User: The target is a lipocalin-like domain-containing protein from Bacteroidales.

Target sequence: MVCMTWGCDKKWPINGNLDGYWQLMTVETKANGTKTDCHRMYMGIQLHMVELTDLGGNGYKSFFGEFSYDEDQDIVIIKNLKGKNATSDDGQLAAIPDLNPYGINAQETVFKVVKADGKALILESDYARLTLRSF

Starting nanobody, numbered sequentially along the chain: EVQLVESGGGLVQPGGSLRLSCVGSGRTSDIFFMGWYRQAPGQEPEFLARINYFGITDYADSVKGRFTISRDLAKSTVYLQMDYLKPEDTAVYYCNAKLATTLTSAWGQGTQVTVSS

In silico complex, binder last:
Amino acid sequence: MVCMTWGCDKKWPINGNLDGYWQLMTVETKANGTKTDCHRMYMGIQLHMVELTDLGGNGYKSFFGEFSYDEDQDIVIIKNLKGKNATSDDGQLAAIPDLNPYGINAQETVFKVVKADGKALILESDYARLTLRSF
Amino acid sequence: EVQLVESGGGLVQPGGSLRLSCVGSGRTSDIFFMGWYRQAPGQEPEFLARINYFGITDYADSVKGRFTISRDLAKSTVYLQMDYLKPEDTAVYYCNAKLATTLTSAWGQGTQVTVSS
Repeated sequence: MVCMTWGCDKKWPINGNLDGYWQLMTVETKANGTKTDCHRMYMGIQLHMVELTDLGGNGYKSFFGEFSYDEDQDIVIIKNLKGKNATSDDGQLAAIPDLNPYGINAQETVFKVVKADGKALILESDYARLTLRSF
Repeated sequence: EVQLVESGGGLVQPGGSLRLSCVGSGRTSDIFFMGWYRQAPGQEPEFLARINYFGITDYADSVKGRFTISRDLAKSTVYLQMDYLKPEDTAVYYCNAKLATTLTSAWGQGTQVTVSS
């Protein structure tokens, strides 16, 4: 299918079932085993971009950054996250504590794809296990 | 490559309304989000509003409740509806797009908005 207009829901082959708008349901940190139920927090994935958004009034910041998926290794890399008010490519990187509510503790994070069936997405890093559902 | 063209700027009295348009052309299917910034003379650029590929909007606190971003997907166009305009809203307004393929930004040439009695 060829899509020539903005907002088309064509899925690009590089991300497979990972492209889409995902609700972040839980973040389980590995160091202390704490599992947090998230309230209206989201991850949007399209091509090489990811967006992390708080729509729940939790007081968290929102970010965008780089997304890449290695299908052969089933690995996701999220990096170079910046606050959503950044004007361009040279904006300041997000402070790490501001990323912690999304289960991220570094500017470059490698996730193993534990599950990606188009409805559920489970990503696991050395820091946290993220459970997401298609929104 | 994406090109952006703003329109709809002009002179308006305080308390008035204005609608800006930004038309994208080129590889518009690559756009992750589009948004609006403004810059008054001698000031830093200020983020105003953004709408992403999924339709999620975000606003700067300074304009929340007065400005509304919307889109027409078929026309690759975003709009900024500006209500209850004040003299401090006077600026050049710029459309911006972030491309998901190249991770780079495109900017329009700007449209002047002047709020004066």

All structures and outcomes here are computed predictions, not experimental measurements.

What does the swap I56G do to the nanobody?

Advisor: I56G is predicted to diminish binding. I56, in CDR2, rests against target Y21 and L55, whereas glycine makes no steady contact. Leaving that hydrophobic patch uncovered probably explains the loss. The starting design remains the current lead.

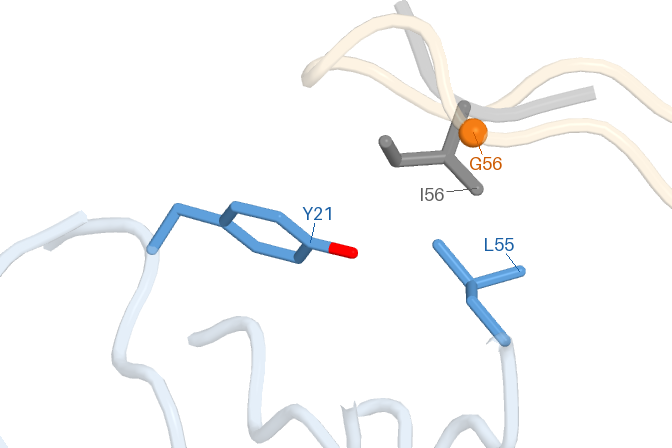
I56G beside target Y21 and L55, with the old side chain gray, the new one orange and target residues blue. Throughout, dashed lines are the polar contacts of just the one model drawn; the discussion ignores those that don't recur across predictions.

User: What about D58S?

Advisor: Predicted binding is about the same with D58S. The CDR2 aspartate forms a salt bridge with target K84, which serine only grazes. That charge pair seems dispensable in this setting, but the swap brings no advantage and is not kept.

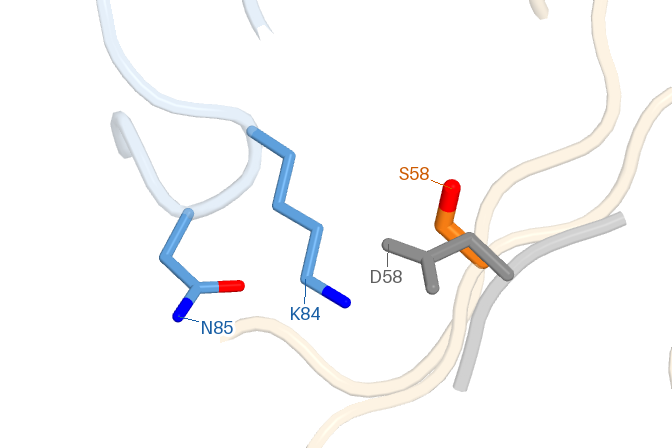
D58S near target K84 and N85.

User: How do I31F and F32L fare together?

Advisor: This design is predicted to bind worse. In CDR1, F31 preserves the isoleucine's packing and backbone hydrogen bond with target W6. L32 keeps target M49 and reaches F64, but gives up the phenylalanine's contacts with target Q46 and E51. Losing that broad ring is a plausible cause, though the two swaps cannot be separated here.

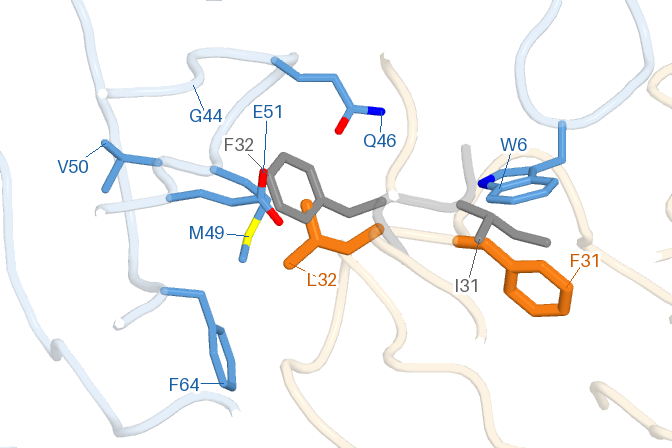
I31F and F32L with target W6, Q46, M49, E51 and F64.

User: And I56L?

Advisor: With I56L, the nanobody is predicted to bind worse. Leucine still meets target Y21 but trades target L55 for T53. Since glycine also loses the L55 contact, the patch appears to favor the shape of isoleucine, and hydrophobicity alone may not be enough.

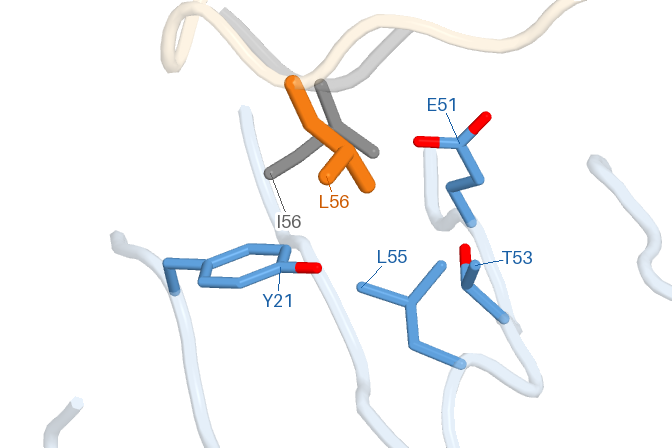
I56L among target Y21, E51, T53 and L55.

User: What happens with K98D and A100P?

Advisor: The pair is predicted to diminish binding sharply, and the complex cannot be modelled reliably. In the current lead's CDR3, K98 touches target M49 and forms a salt bridge with target D89, while A100 makes a backbone hydrogen bond with target H48. Aspartate could repel D89, and proline restricts the backbone and removes its amide hydrogen. Either might unseat the loop.

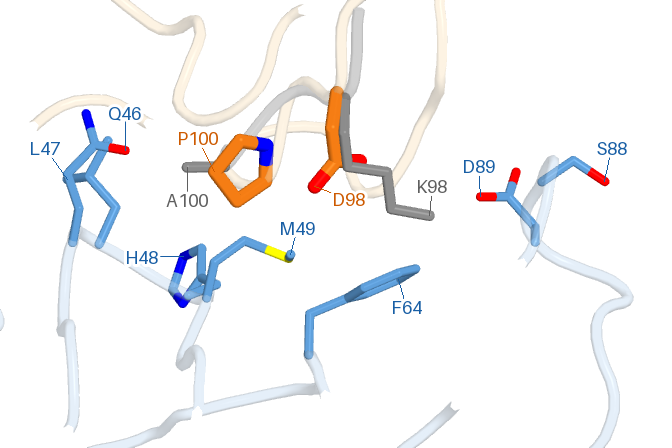
K98D and A100P laid onto the earlier design's pose, near target H48, M49 and D89.

User: What do S29D and F54I do?

Advisor: Together they are predicted to boost binding. In CDR1, S29 touches target C3, whereas D29 lightly brushes target W6, G7, K10 and Q46. In CDR2, F54 lies against target G20, Y21 and G44, while I54 sits against Y21 and F135. The neighboring binder Y53 also moves its hydrogen bond from the backbone of target C8 to that of G20.

A better seated CDR2 or a negative charge near target K10 might be responsible, but neither swap can be credited alone. Both go into the current lead.

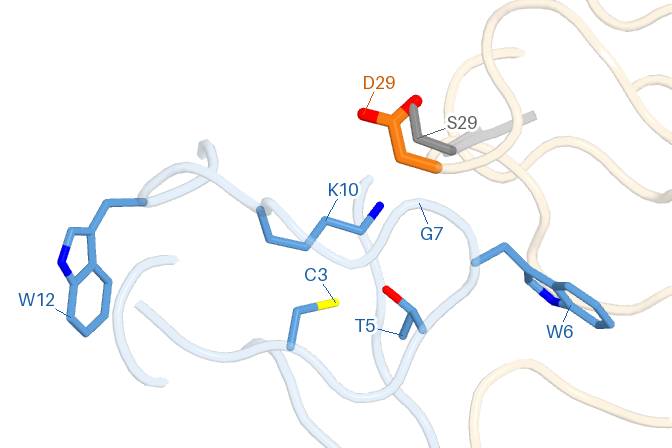
S29D with target C3, W6, G7, K10 and W12.

User: On that background, how about L103K with S105G?

Advisor: That design is predicted to bind far worse, with no dependable placement on the target. In the current lead's CDR3, L103 nestles against target H48, M49 and E66, and S105 hydrogen bonds to target D89. Lysine may be costly to bury there, even beside a glutamate, while glycine removes a hydroxyl and may loosen the loop.

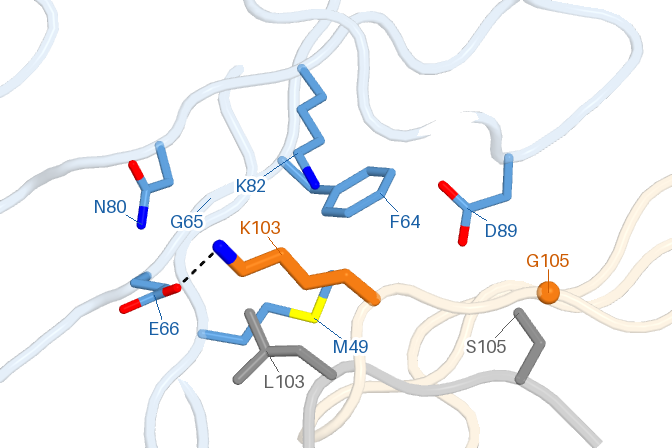
L103K and S105G with target M49, F64, E66 and D89.

User: What is the effect of F33I?

Advisor: F33I is predicted to diminish binding. The CDR1 phenylalanine spans target M49 and F64, but isoleucine reaches only F64. The salt bridge from binder K98 to target D89 also disappears. A flat ring probably covers the two hydrophobic side chains better than a short, branched one.

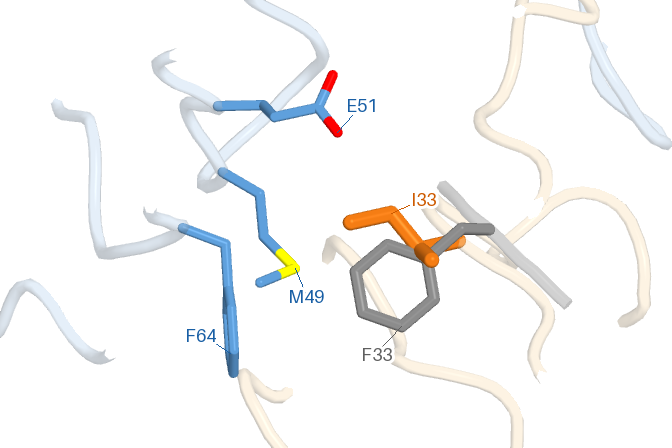
F33I beside target M49, E51 and F64.

User: And T101G?

Advisor: The T101G design is predicted to bind better and becomes the current lead. Threonine and glycine both merely skim target L47 and H48, so the local contacts do not explain it. Glycine may let CDR3 turn more comfortably. Over in CDR1, binder T28 gains a backbone hydrogen bond with target W6, D29 a salt bridge with target K10, and D30 a contact with target W12.

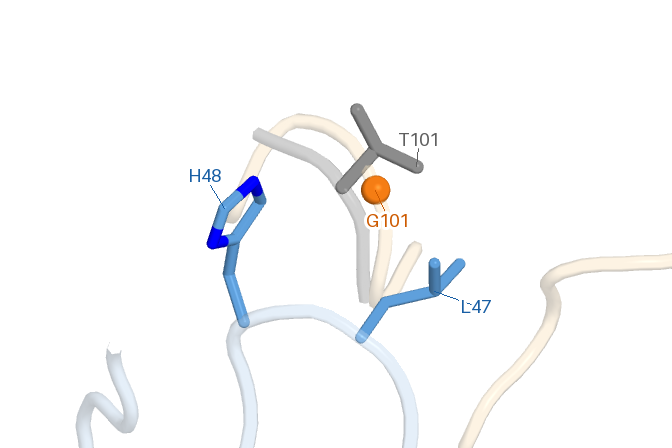
T101G next to target L47 and H48.

User: What comes of D30N plus D58N?

Advisor: These swaps are predicted to diminish binding greatly, leaving the bound arrangement uncertain. In the current lead, D30 leans on target W12 and D58 has its salt bridge with target K84. Asparagine keeps roughly the same shape at each site but removes the charge. The tolerance of D58S hints that position 30 or the combined charge loss matters, although that comparison involves a different side chain and an earlier lead.

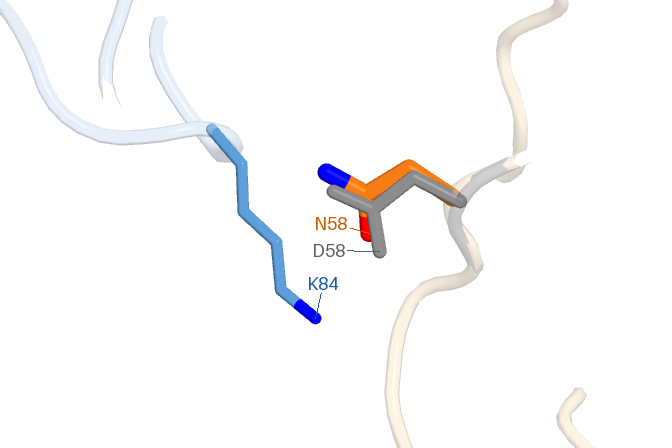
D58N laid onto the earlier design's pose, beside target K84.

User: How does S105D fare?

Advisor: S105D is predicted to boost binding and joins the current lead. Serine hydrogen bonds to target D89. Aspartate instead settles against target T87 and S88, hydrogen bonding to both the backbone and side chain of S88. A carboxylate suits those donors, which may explain the gain. Elsewhere, binder F33 picks up target M49 and E51, while the recent contacts of binder T28 and D30 are lost.

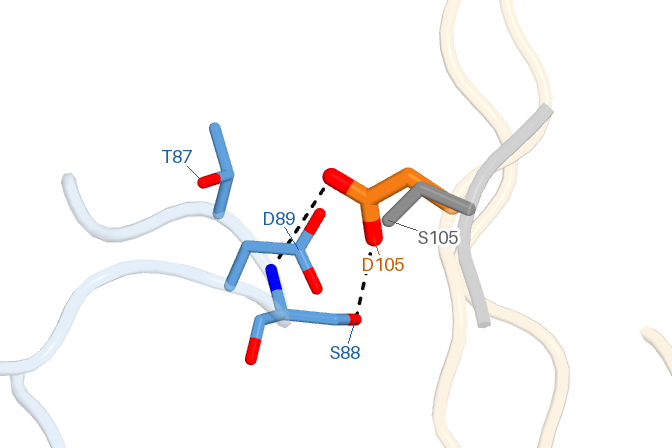
S105D with target T87, S88 and D89.

User: What about F32Y together with L103F?

Advisor: The pair leaves predicted binding essentially unchanged. Y32 retains most of the phenylalanine's contacts and adds a hydrogen bond to target E51. F103 keeps target E66 but exchanges H48 and M49 for F64, G65 and S88. Meanwhile, binder R50 loses its salt bridge to target E51, and binder Y53 its hydrogen bonds to the target backbone. Gains and losses may cancel, and neither swap is kept.

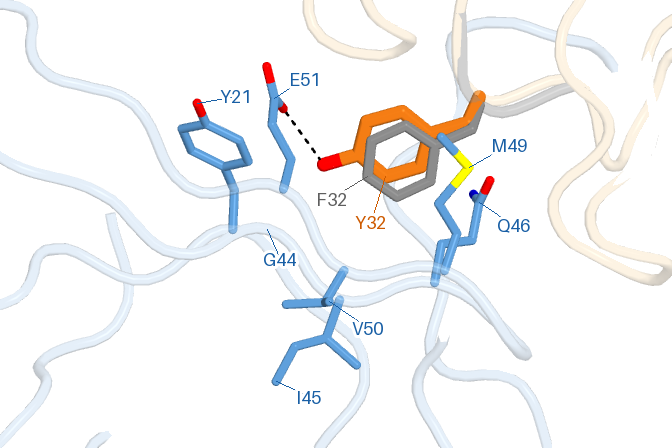
F32Y among target G44, Q46, M49, V50 and E51.

User: What does R50Y do?

Advisor: With R50Y, the design is predicted to bind much worse. The CDR2 arginine lies along target K84 and pairs with target E51. Tyrosine still touches K84 and even hydrogen bonds to it, but cannot form the salt bridge. Binder F33 also loses target M49 and E51. This suggests that a positive charge near E51 is worth more than the new hydrogen bond.

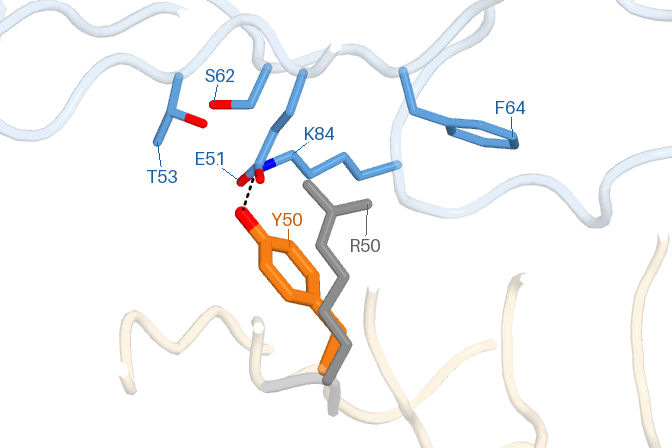
R50Y with target E51, F64 and K84.

User: And K98I?

Advisor: K98I is predicted to diminish binding severely, and no trustworthy complex emerges. In the current lead, the lysine stretches along target M49, F64 and T87 and hydrogen bonds to the backbone of target A86. Isoleucine is hydrophobic but lacks the reach and the polar tip. A need for both would also fit the earlier design containing K98D.

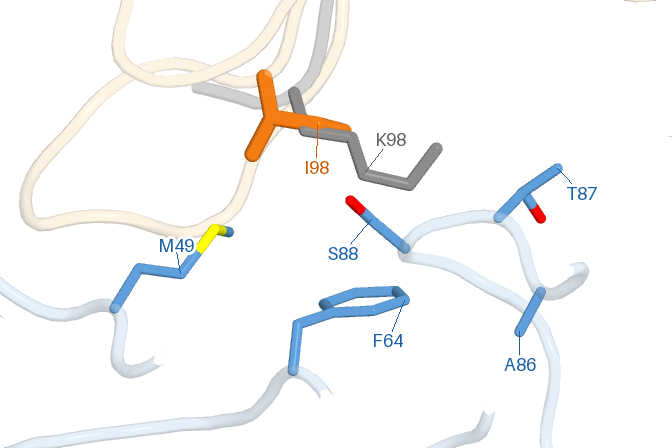
K98I laid onto the earlier design's pose, near target M49, F64, A86 and T87.

User: How about I54T?

Advisor: The I54T design is predicted to bind far worse. Isoleucine contacts target Y21 and F135, while threonine holds only Y21. Both side chains are branched, but the smaller, more polar threonine probably covers this aromatic patch poorly.

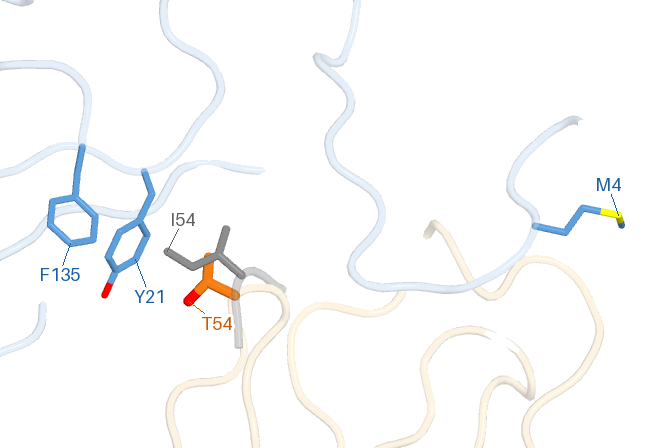
I54T beside target M4, Y21 and F135.

User: What happens with N52W?

Advisor: N52W is predicted to diminish binding steeply. The small CDR2 asparagine hydrogen bonds to target E51. Tryptophan may break that bond and crowd the neighboring side chains, but its modelled position is too uncertain to tell.

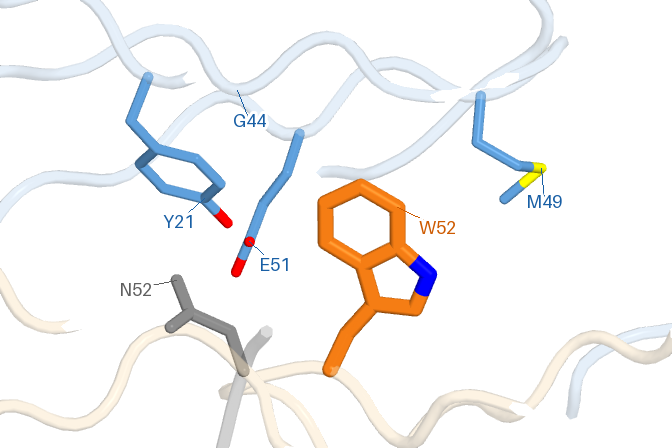
N52W with target Y21, G44, M49 and E51.

User: What is the outcome for I31N?

Advisor: I31N is predicted to bind about as well as the current lead and is not adopted. Asparagine still rests on target W6, although the backbone hydrogen bond to target Q46 goes. Position 31 apparently does not require a hydrophobic side chain.

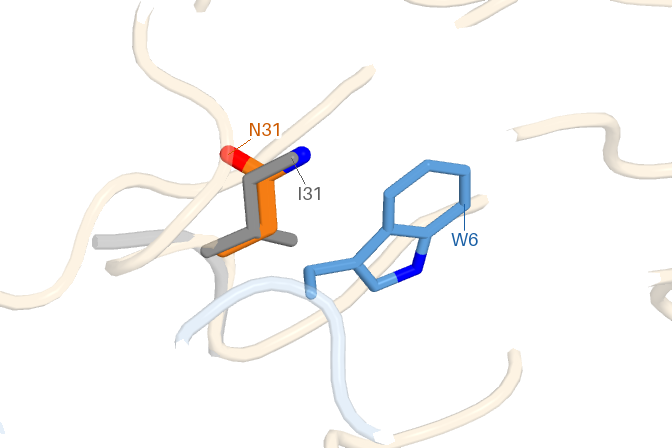
I31N next to target W6.

User: And F32I?

Advisor: This design is predicted to bind much worse, with no convincing bound arrangement. The F32 ring covers target G44, Q46, M49, V50 and E51, a strand surface that isoleucine probably cannot span. An aromatic preference fits the paired swaps too: predicted binding holds in the design with tyrosine and falls in the one with leucine.

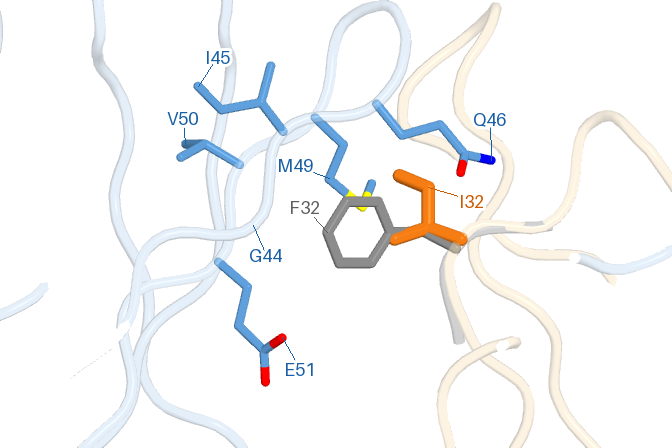
F32I laid onto the earlier design's pose, near target G44, Q46, M49, V50 and E51.

User: Which design is best overall?

Advisor: The one carrying S29D, F54I, T101G and S105D. It is predicted to bind far better than the starting nanobody, and its interface is modelled with confidence.

Final sequence: EVQLVESGGGLVQPGGSLRLSCVGSGRTDDIFFMGWYRQAPGQEPEFLARINYIGITDYADSVKGRFTISRDLAKSTVYLQMDYLKPEDTAVYYCNAKLAGTLTDAWGQGTQVTVSS

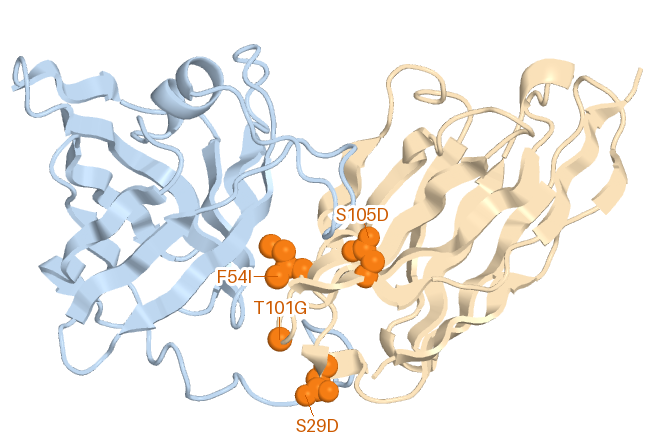
The whole final complex, with the target pale blue, the binder pale orange and side chains that differ from the start as orange spheres.

User: What does this target want from a binder?

Advisor: The predictions favor aromatic rings at binder positions 32 and 33, over the strands bearing target M49, E51 and F64, with binder R50 and N52 as polar partners for E51. Isoleucines at 54 and 56 suit the hydrophobic patch of target Y21, L55 and F135.

In CDR3, they favor a long lysine at 98, glycine at 101 and an aspartate at 105 that accepts hydrogen bonds from target S88. Support for binder D29, D30, A100 and a hydrophobic residue at 103 is less direct, since it comes from paired swaps. Positions 31 and 58 each tolerate a small, neutral polar replacement.

The predictions argue against replacing the central rings with aliphatic side chains, shrinking 54 or 56, adding bulk at 52, removing the positive charge at 50 or 98, or neutralizing 30 and 58 together.